Nanobody swaps against Shewanella CutA

The target is the divalent-cation tolerance protein CutA from Shewanella: MQPEYLMVITTCPDHDCAQRIASALVQAKLAACVQIVSPVTSVYHWQEQVCQETEYPLHIKCQAKHYQQLQQELQNLHPYEVPQIVAVPLTYGLPAYFDWIKDTTQP

The starting binder is a nanobody, numbered straight along its chain: QVQLQESGGGLVQAGGSLRLSCAASGYTSSIGAMGWYRQAPGKEREFVAAIYRNGYLRYADSVKGRFTISRDNAKNTVYLQMNSLKPEDTAVYYCAASRLGRPNPDYWGQGTQVTVSS

In silico complex, binder last:
């Protein structure tokens, strides 16, 4: 069974970047809602070293049918060459909330 | 590999302006972001400004409105226009580059001294 609704996750280098992307996706009607999350510490391997950086996650609520267009716009806006862009299915949810996502996302 | 060479540092009076340049050479097609950090005596190196390949600009709060980063792609060079300089801006300024636009720079220049006298 394929999901109808997704939460897409990306991380930004600062709050201004997160605000710019969040506003753009909502204005384009690709996302119904974008939550700008409190900063996180990202820990990862880079060039054989463990690195840490502060990043600002976005939780993007959208319809699965718009994912490819959303991913492309996100890539265009994101300053990283290879940003984190991943999606999780919204398997359960309040039906009225899902209806709102559908009605709001008409790009 | 990428080599970064800064220029344009010097002594300037408070309220004055200075323009730093950073020329990149070597495998520059791999650079996703370039920018500037600074280190004052006895302090840790701190972020100043960056310009990303897609044109996104990022500034530290302490320099917003006073400093402007820009790029000349033909010369593989970035510039930092520093206006309304304060004694607190006195530092060694380092050019830095990141391959994937990641927050941690992969390459550093040698640094150029900026001294703002009161």
């Amino acid at each position: 069974m394929q999901p109808e609704y997704l939460m897409v996750i990306t991380t930004c280098p600062d709050h201004d970047c997160a605000q710019r992307i969040a506003s753009a996706l909502v204005q384009a009607k690709l996302a119904a809602c974008v939550q700008i999350v409190s900063p996180v510490t990202s820990v990862y391997h880079w060039q054989e070293q463990v690195c840490q950086e502060t990043e600002y996650p976005l939780h993007i609520k959208c319809q699965a049918k718009h994912y490819q267009q959303l991913q492309q716009e996100l890539q265009n806006l994101h300053p990283y060459e290879v940003p984190q862009i991943v999606a999780v299915p919204l398997t359960y949810g309040l039906p009225a909330y899902f209806d709102w996502i559908k009605d709001t996302t008409q790009p | 590999q990428v080599q970064l060479q800064e220029s344009g540092g010097g002594l300037v009076q408070a309220g004055g302006s200075l323009r730093l340049s950073c020329a990149a050479s070597g495998y520059t097609s791999s650079i996703g972001a370039m920018g500037w950090y600074r280190q004052a005596p006895g302090k840790e190196r701190e972020f100043v400004a960056a310009i990303y390949r897609n044109g996104y600009l990022r500034y530290a709060d302490s320099v917003k409105g006073r400093f402007t980063i820009s790029r000349d792609n033909a010369k593989n060079t970035v510039y930092l226009q520093m206006n309304s300089l304060k004694p607190e801006d006195t530092a060694v300024y380092y050019c830095a580059a990141s391959r994937l636009g990641r927050p941690n720079p992969d390459y550093w220049g040698q640094g150029t001294q900026v001294t703002v006298s009161s």

All structures and effects described here are computational predictions for the binding interface, not measurements.

1. Is the Y56S variant, changed in the binder's CDR2, predicted to bind more strongly? Prediction: no, it appears to bind far more weakly. In the parent sequence, the best design so far, Y56 hydrogen-bonds to target D14 and the backbone of C17 while resting against C17 and P79. Serine keeps a hydroxyl but probably lacks the reach and surface to do either job, and no reliable bound arrangement emerges.

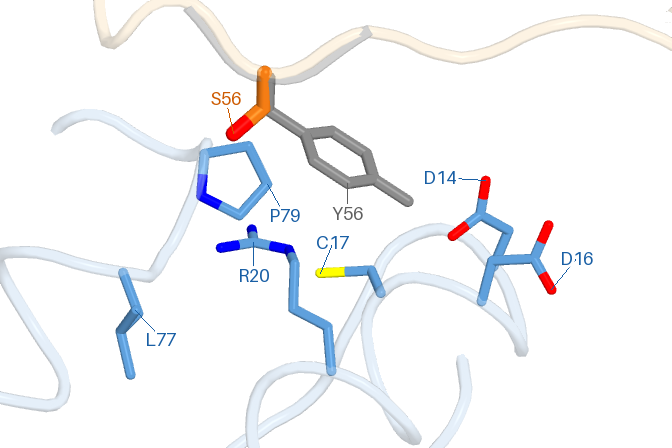
Y56S overlaid on the parent's pose, with the old side chain gray, the new one orange, and target residues including D14, C17 and P79 blue. Here and below, any dashes link polar atoms that lie close in one sampled model; only those that persist from model to model count as bonds in the text.

2. How does L100Y, in CDR3, affect the modelled bound state? Prediction: the bound state is destabilised. Binder L100 lies against target W46 and E81 and shares a backbone-to-backbone hydrogen bond with E81. Tyrosine keeps that bond and the W46 contact but stops packing against E81, so the larger ring seems to fit less well.

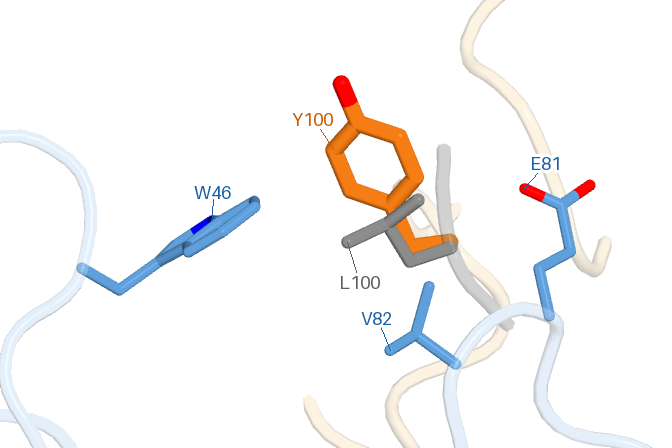
L100Y beside target W46, E81 and V82.

3. Is Y52R, in CDR2, expected to be deleterious to binding? Prediction: yes, severely. The ring of binder Y52 sits against target P79, a pairing that aromatic side chains and prolines often form. With arginine, the complex cannot be placed with confidence. A flexible, charged chain is probably a poor substitute for that flat face.

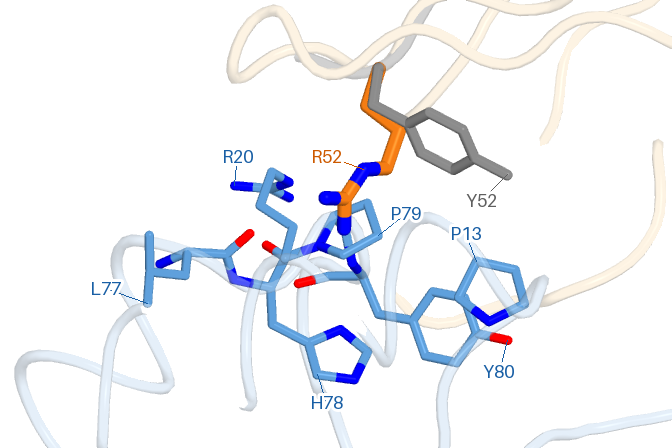
Y52R overlaid on the parent's pose, near target P13, P79 and Y80.

4. Is predicted binding lower or higher after Y56P and D106P together? Prediction: much lower. The binder gives up the Y56 ring in CDR2 and, in CDR3, an aspartate that hydrogen-bonds to target W46 and Q47. Proline can reproduce neither side chain's bonds and also constrains the backbone. No dependable pose remains, and this design cannot divide the blame.

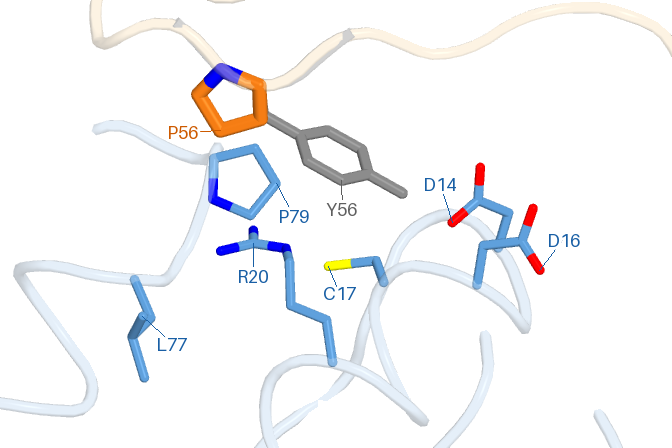
Y56P overlaid on the parent's pose, near target D14, C17 and P79.

5. What outcome should we expect from R53Y in CDR2 with G101R in CDR3? Prediction: binding is likely to be greatly impaired relative to the parent sequence. Binder R53 forms a salt bridge with target E81, while G101 only grazes Y80 and E81. The variant has no convincing placement. Losing the charge pair could explain this, as could crowding where glycine stood.

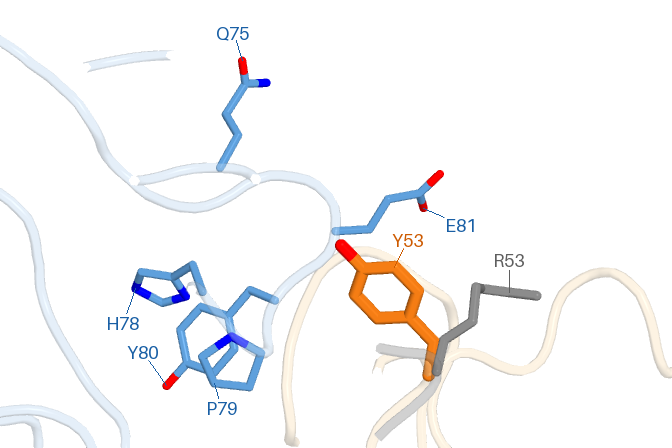
R53Y near target P79, Y80 and E81.

6. What does Y56P alone do to modelled binding? Prediction: it weakens binding sharply. Again the pose is uncertain, so this swap is enough to account for design 4, leaving the effect of D106P unknown. Both serine and proline fall short here, which suggests that target D14, C17 and P79 call for tyrosine's combination of ring and distant hydroxyl.

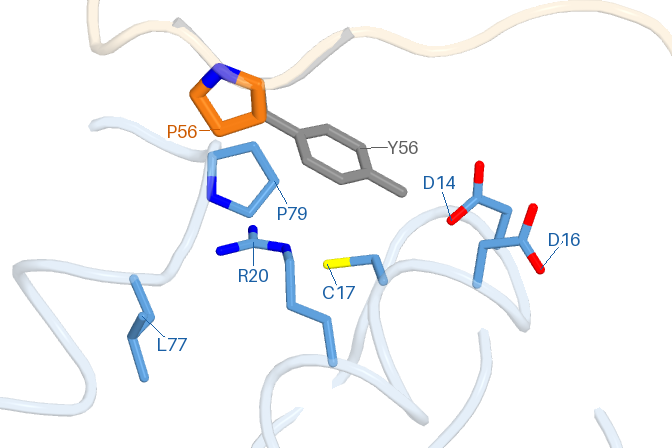
Y56P alone, overlaid on the parent's pose near target D14, C17 and P79.

7. Is the P103K variant, changed in CDR3, predicted to bind more strongly? Prediction: yes, it appears to bind far more strongly. Binder P103 rests against target E53 and Y80. Lysine lies along P13 and E53 and adds hydrogen bonds to the backbone of target P13 and T54. Its long chain and terminal amine plausibly reach carbonyl oxygens that proline cannot serve. P103K joins the parent sequence.

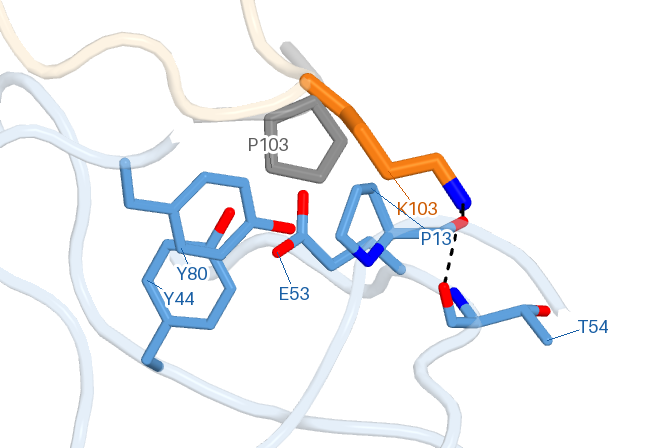
P103K among target P13, E53, T54 and Y80.

8. How do N54Y in CDR2 and R102K in CDR3 affect the modelled bound state? Prediction: it is heavily destabilised. Binder N54 hydrogen-bonds to the backbone of target L77 and H78. In the current parent, R102 makes a salt bridge with target E55 and leans on Y80. Keeping a positive charge at 102 does not preserve a trustworthy pose, though either swap could be responsible.

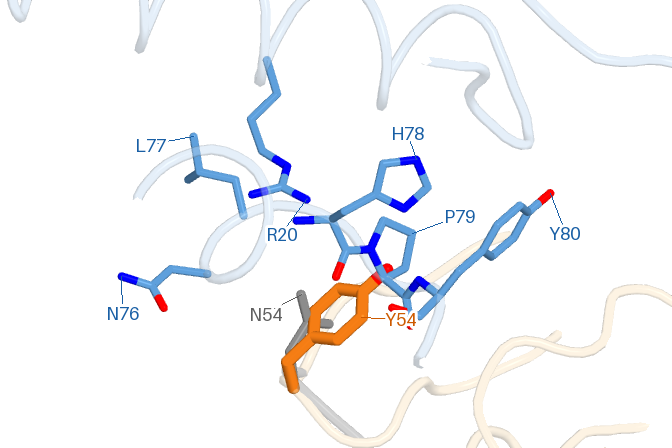
N54Y overlaid on the parent's pose, near target L77, H78 and P79.

9. Is N54T expected to be deleterious to binding? Prediction: yes, strongly. Threonine is small and polar, yet the complex no longer settles into a credible arrangement. Its short, branched side chain probably cannot stand in for the amide that meets the backbone of target L77 and H78. Polarity alone seems insufficient.

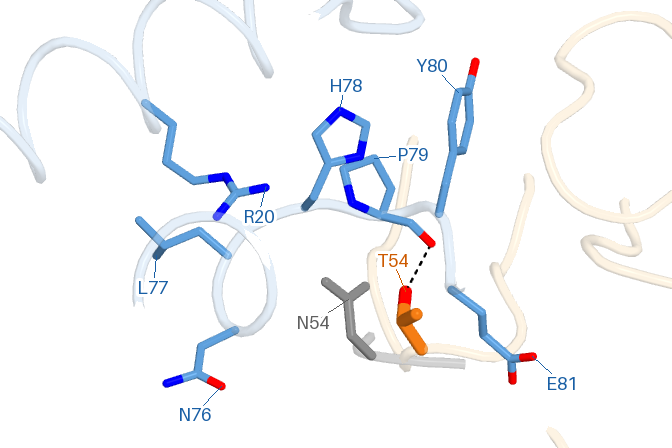
N54T near target N76, L77 and H78.

10. Is predicted binding lower or higher after L100G? Prediction: neither; it is essentially the same. The binder loses leucine's contact with target W46 but retains the backbone bond to E81, which needs no side chain. Taken with design 2, this suggests that bulk at position 100 buys little. The parent sequence keeps leucine.

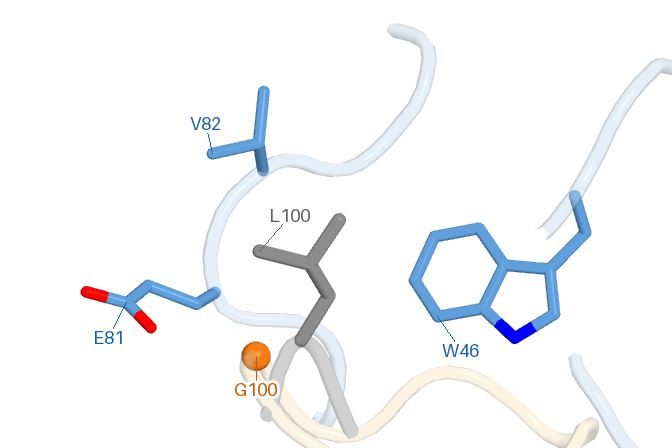
L100G beside target W46, E81 and V82.

11. What outcome should we expect from N54Y with L100Y? Prediction: binding is likely to be far poorer than the parent's. This design removes the amide serving target L77 and H78 and puts a ring beside W46, and no firm pose results. Both positions have already resisted single swaps, so both may contribute.

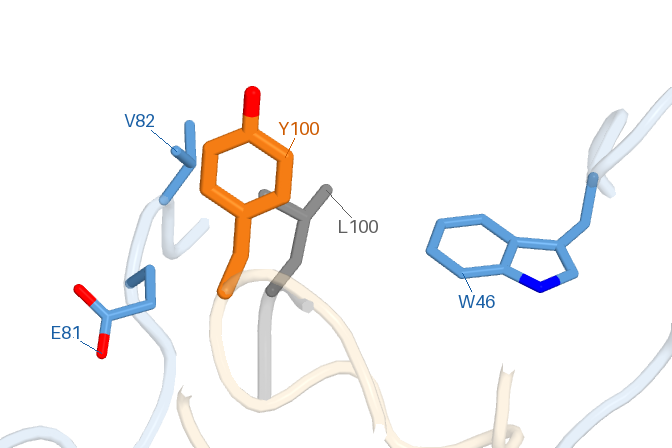
L100Y overlaid on the parent's pose, near target W46 and E81.

12. What does A33W in CDR1, combined with L100G, do to modelled binding? Prediction: it strengthens binding. Neither alanine nor tryptophan at binder position 33 touches the target steadily, and G100 only brushes target W46 and E81, without the earlier backbone bond. Elsewhere, binder R102 gains contact with target Y44, and K103 a backbone hydrogen bond to E53. Since L100G alone is neutral, tryptophan may help indirectly by shaping CDR3, perhaps using room that glycine leaves. Both swaps are carried forward.

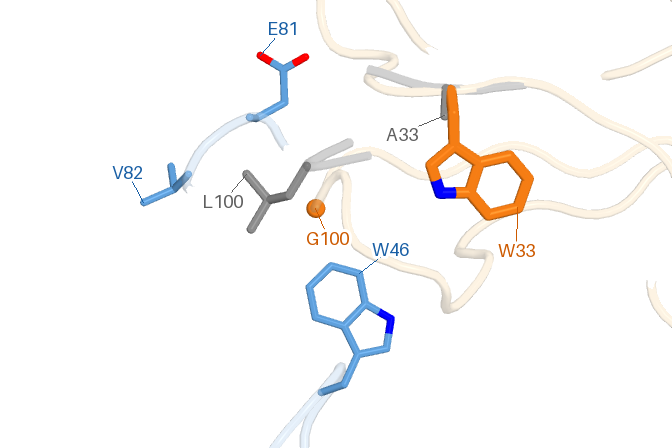
L100G and A33W, shown with target W46, E81 and V82.

13. Is the N104V variant, changed in CDR3, predicted to bind more strongly? Prediction: no, it appears to bind more weakly. Binder N104 hydrogen-bonds to target Y44, whereas valine offers only a nonpolar contact with C51. Binder G100 regains its backbone bond to target E81, but R53 stops packing against that residue. The trade suggests that a polar group is useful at 104.

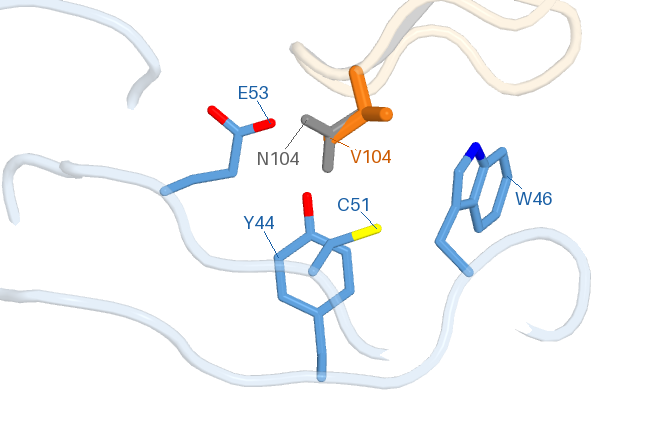
N104V among target Y44, W46, C51 and E53.

14. How do G32Y in CDR1 and R102N in CDR3 affect the modelled bound state? Prediction: it is greatly destabilised. Binder R102 lies against target Y44 and Y80 and forms salt bridges with E53 and E55; asparagine merely skims W46 and Y80. The new binder Y32 presses against target E81, while R53 loses its packing and salt bridge there. Binder K103 exchanges its backbone bond to E53 for a salt bridge. Lost charge pairing is a plausible cause, but either swap may contribute.

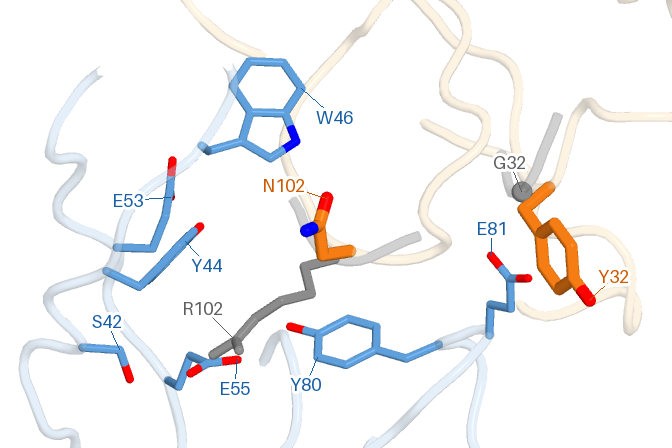
R102N and G32Y, shown with target Y44, E53, E55, Y80 and E81.

15. Are Y52W and K103R together expected to be deleterious to binding? Prediction: yes, very much so. Binder W52 keeps contact with target P79 but trades Y80 for P13. Binder R103 retains lysine's hydrogen bonds yet loses its packing against P13 and E53. Binder R53 lets go of target E81, and R58 of P13. New bonds elsewhere, including a salt bridge from binder R58 to target D14, evidently do not compensate. The two enlargements cannot be judged separately here.

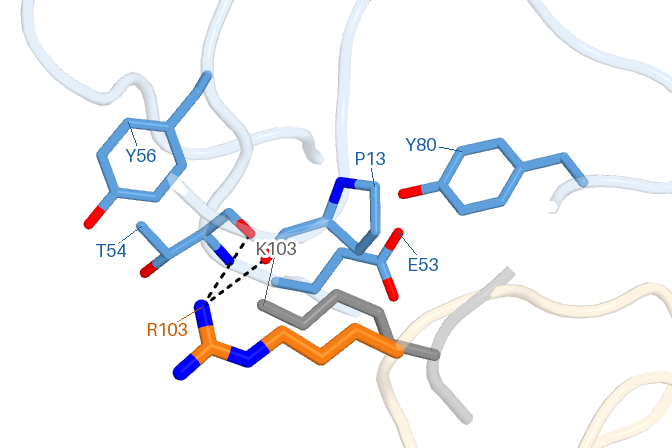
K103R near target P13, E53 and T54.

16. Is predicted binding lower or higher after R58Y in CDR2 with G100Y? Prediction: far lower. Binder R58 lies against target P13 and D14, where a positive charge suits the nearby acid, while G100 has little contact. With both tyrosines, the binder's position becomes unresolved. The ring at 100 is already suspect from design 2, so R58Y cannot be singled out.

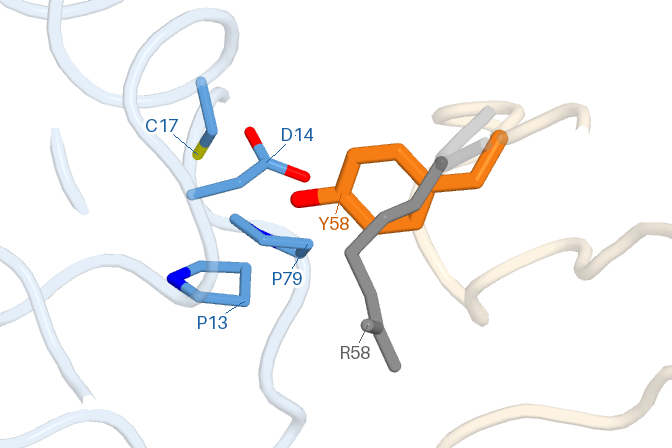
R58Y near target P13, D14, C17 and P79.

17. What outcome should we expect from Y56E with N104I? Prediction: binding is likely to be badly impaired relative to the parent sequence. Binder Y56 now contacts target D14, C17, R20 and P79. Glutamate might pair with R20, but it discards the ring and brings a negative charge near D14. Isoleucine cannot make N104's hydrogen bond to target Y44. No reliable pose appears, and both swaps echo earlier losses.

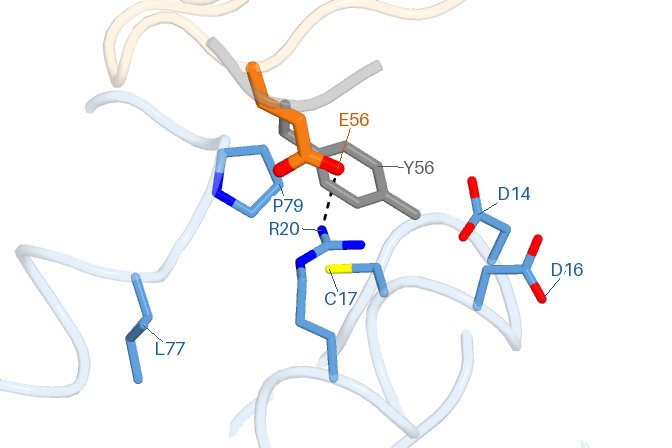
Y56E near target D14, C17, R20 and P79.

18. What do R99H and N104Q, both in CDR3, do to modelled binding? Prediction: they strengthen it. Binder position 99 hardly meets target E81 with either side chain. Q104 gives up the bond to target Y44, but hydrogen-bonds to E53 and nestles against W46 and C51. Binder R53 loses its packing against E81, and K103 its backbone bond to E53. Glutamine's extra length may allow both packing and polar bonding, although R99H could share the credit. Both enter the parent sequence.

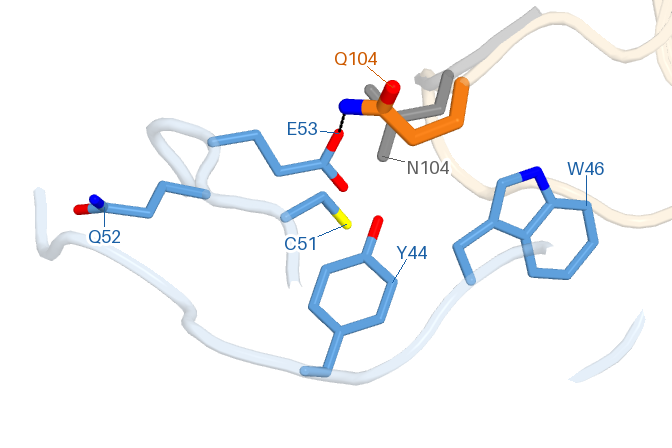
N104Q among target Y44, W46, C51 and E53.

19. Is the K103R variant predicted to bind more strongly? Prediction: no, it appears to bind far more weakly. Arginine keeps lysine's hydrogen bonds to the backbone of target P13 and T54 and its contact with P13 and E53. Neighbouring binder Q104 loses its bond to E53, perhaps because the broader arginine tip shifts the loop. The contacts do not fully explain so large a drop.

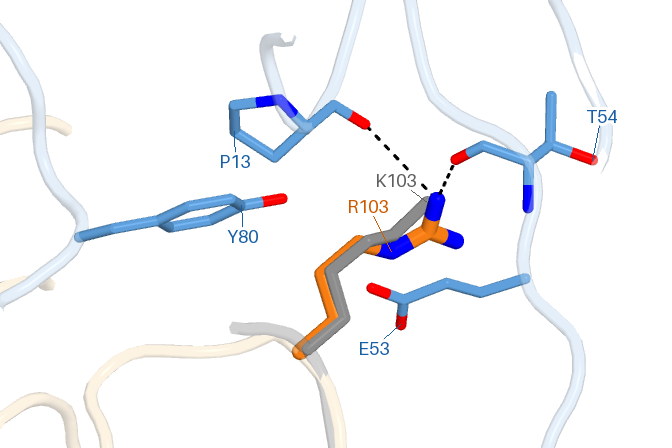
K103R among target P13, E53, T54 and Y80.

Design 18 is the best overall, carrying A33W, R99H, L100G, P103K and N104Q. It has a confidently modelled interface and is predicted to bind far better than the starting nanobody.

Its sequence is: QVQLQESGGGLVQAGGSLRLSCAASGYTSSIGWMGWYRQAPGKEREFVAAIYRNGYLRYADSVKGRFTISRDNAKNTVYLQMNSLKPEDTAVYYCAASHGGRKQPDYWGQGTQVTVSS

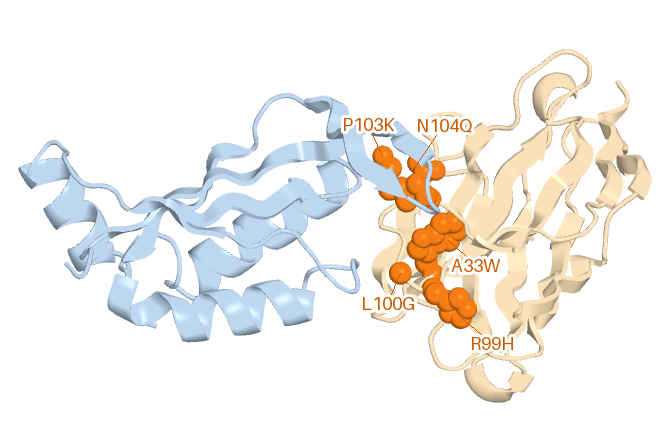
The final complex, with the target pale blue, the binder pale orange and the side chains that differ from the start as orange spheres.

What does this target want from a binder? In CDR2, the predictions favor tyrosine at 52 against target P79 and Y80, asparagine at 54 for the backbone of L77 and H78, and tyrosine at 56 spanning D14, C17, R20 and P79. Binder R53 pairs with target E81 and R58 lies against P13 and D14, though neither is changed alone. Framework K64, never varied, pairs with target D16.

In CDR3, the clearest predicted gain is lysine at 103, reaching the backbone of target P13 and T54. Around it, the best design uses R102 against target Y44, E55 and Y80, a polar Q104 at W46, C51 and E53, and D106 bonded to W46 and Q47. Glycine suffices at 100, and tryptophan at 33 appears to help indirectly alongside it.

The predictions argue against removing the rings at binder positions 52 and 56, replacing the amide at 54, putting tyrosine at 100, or using a branched nonpolar residue at 104. They also discourage arginine at 103, where the shape of the side chain seems to matter as well as its charge.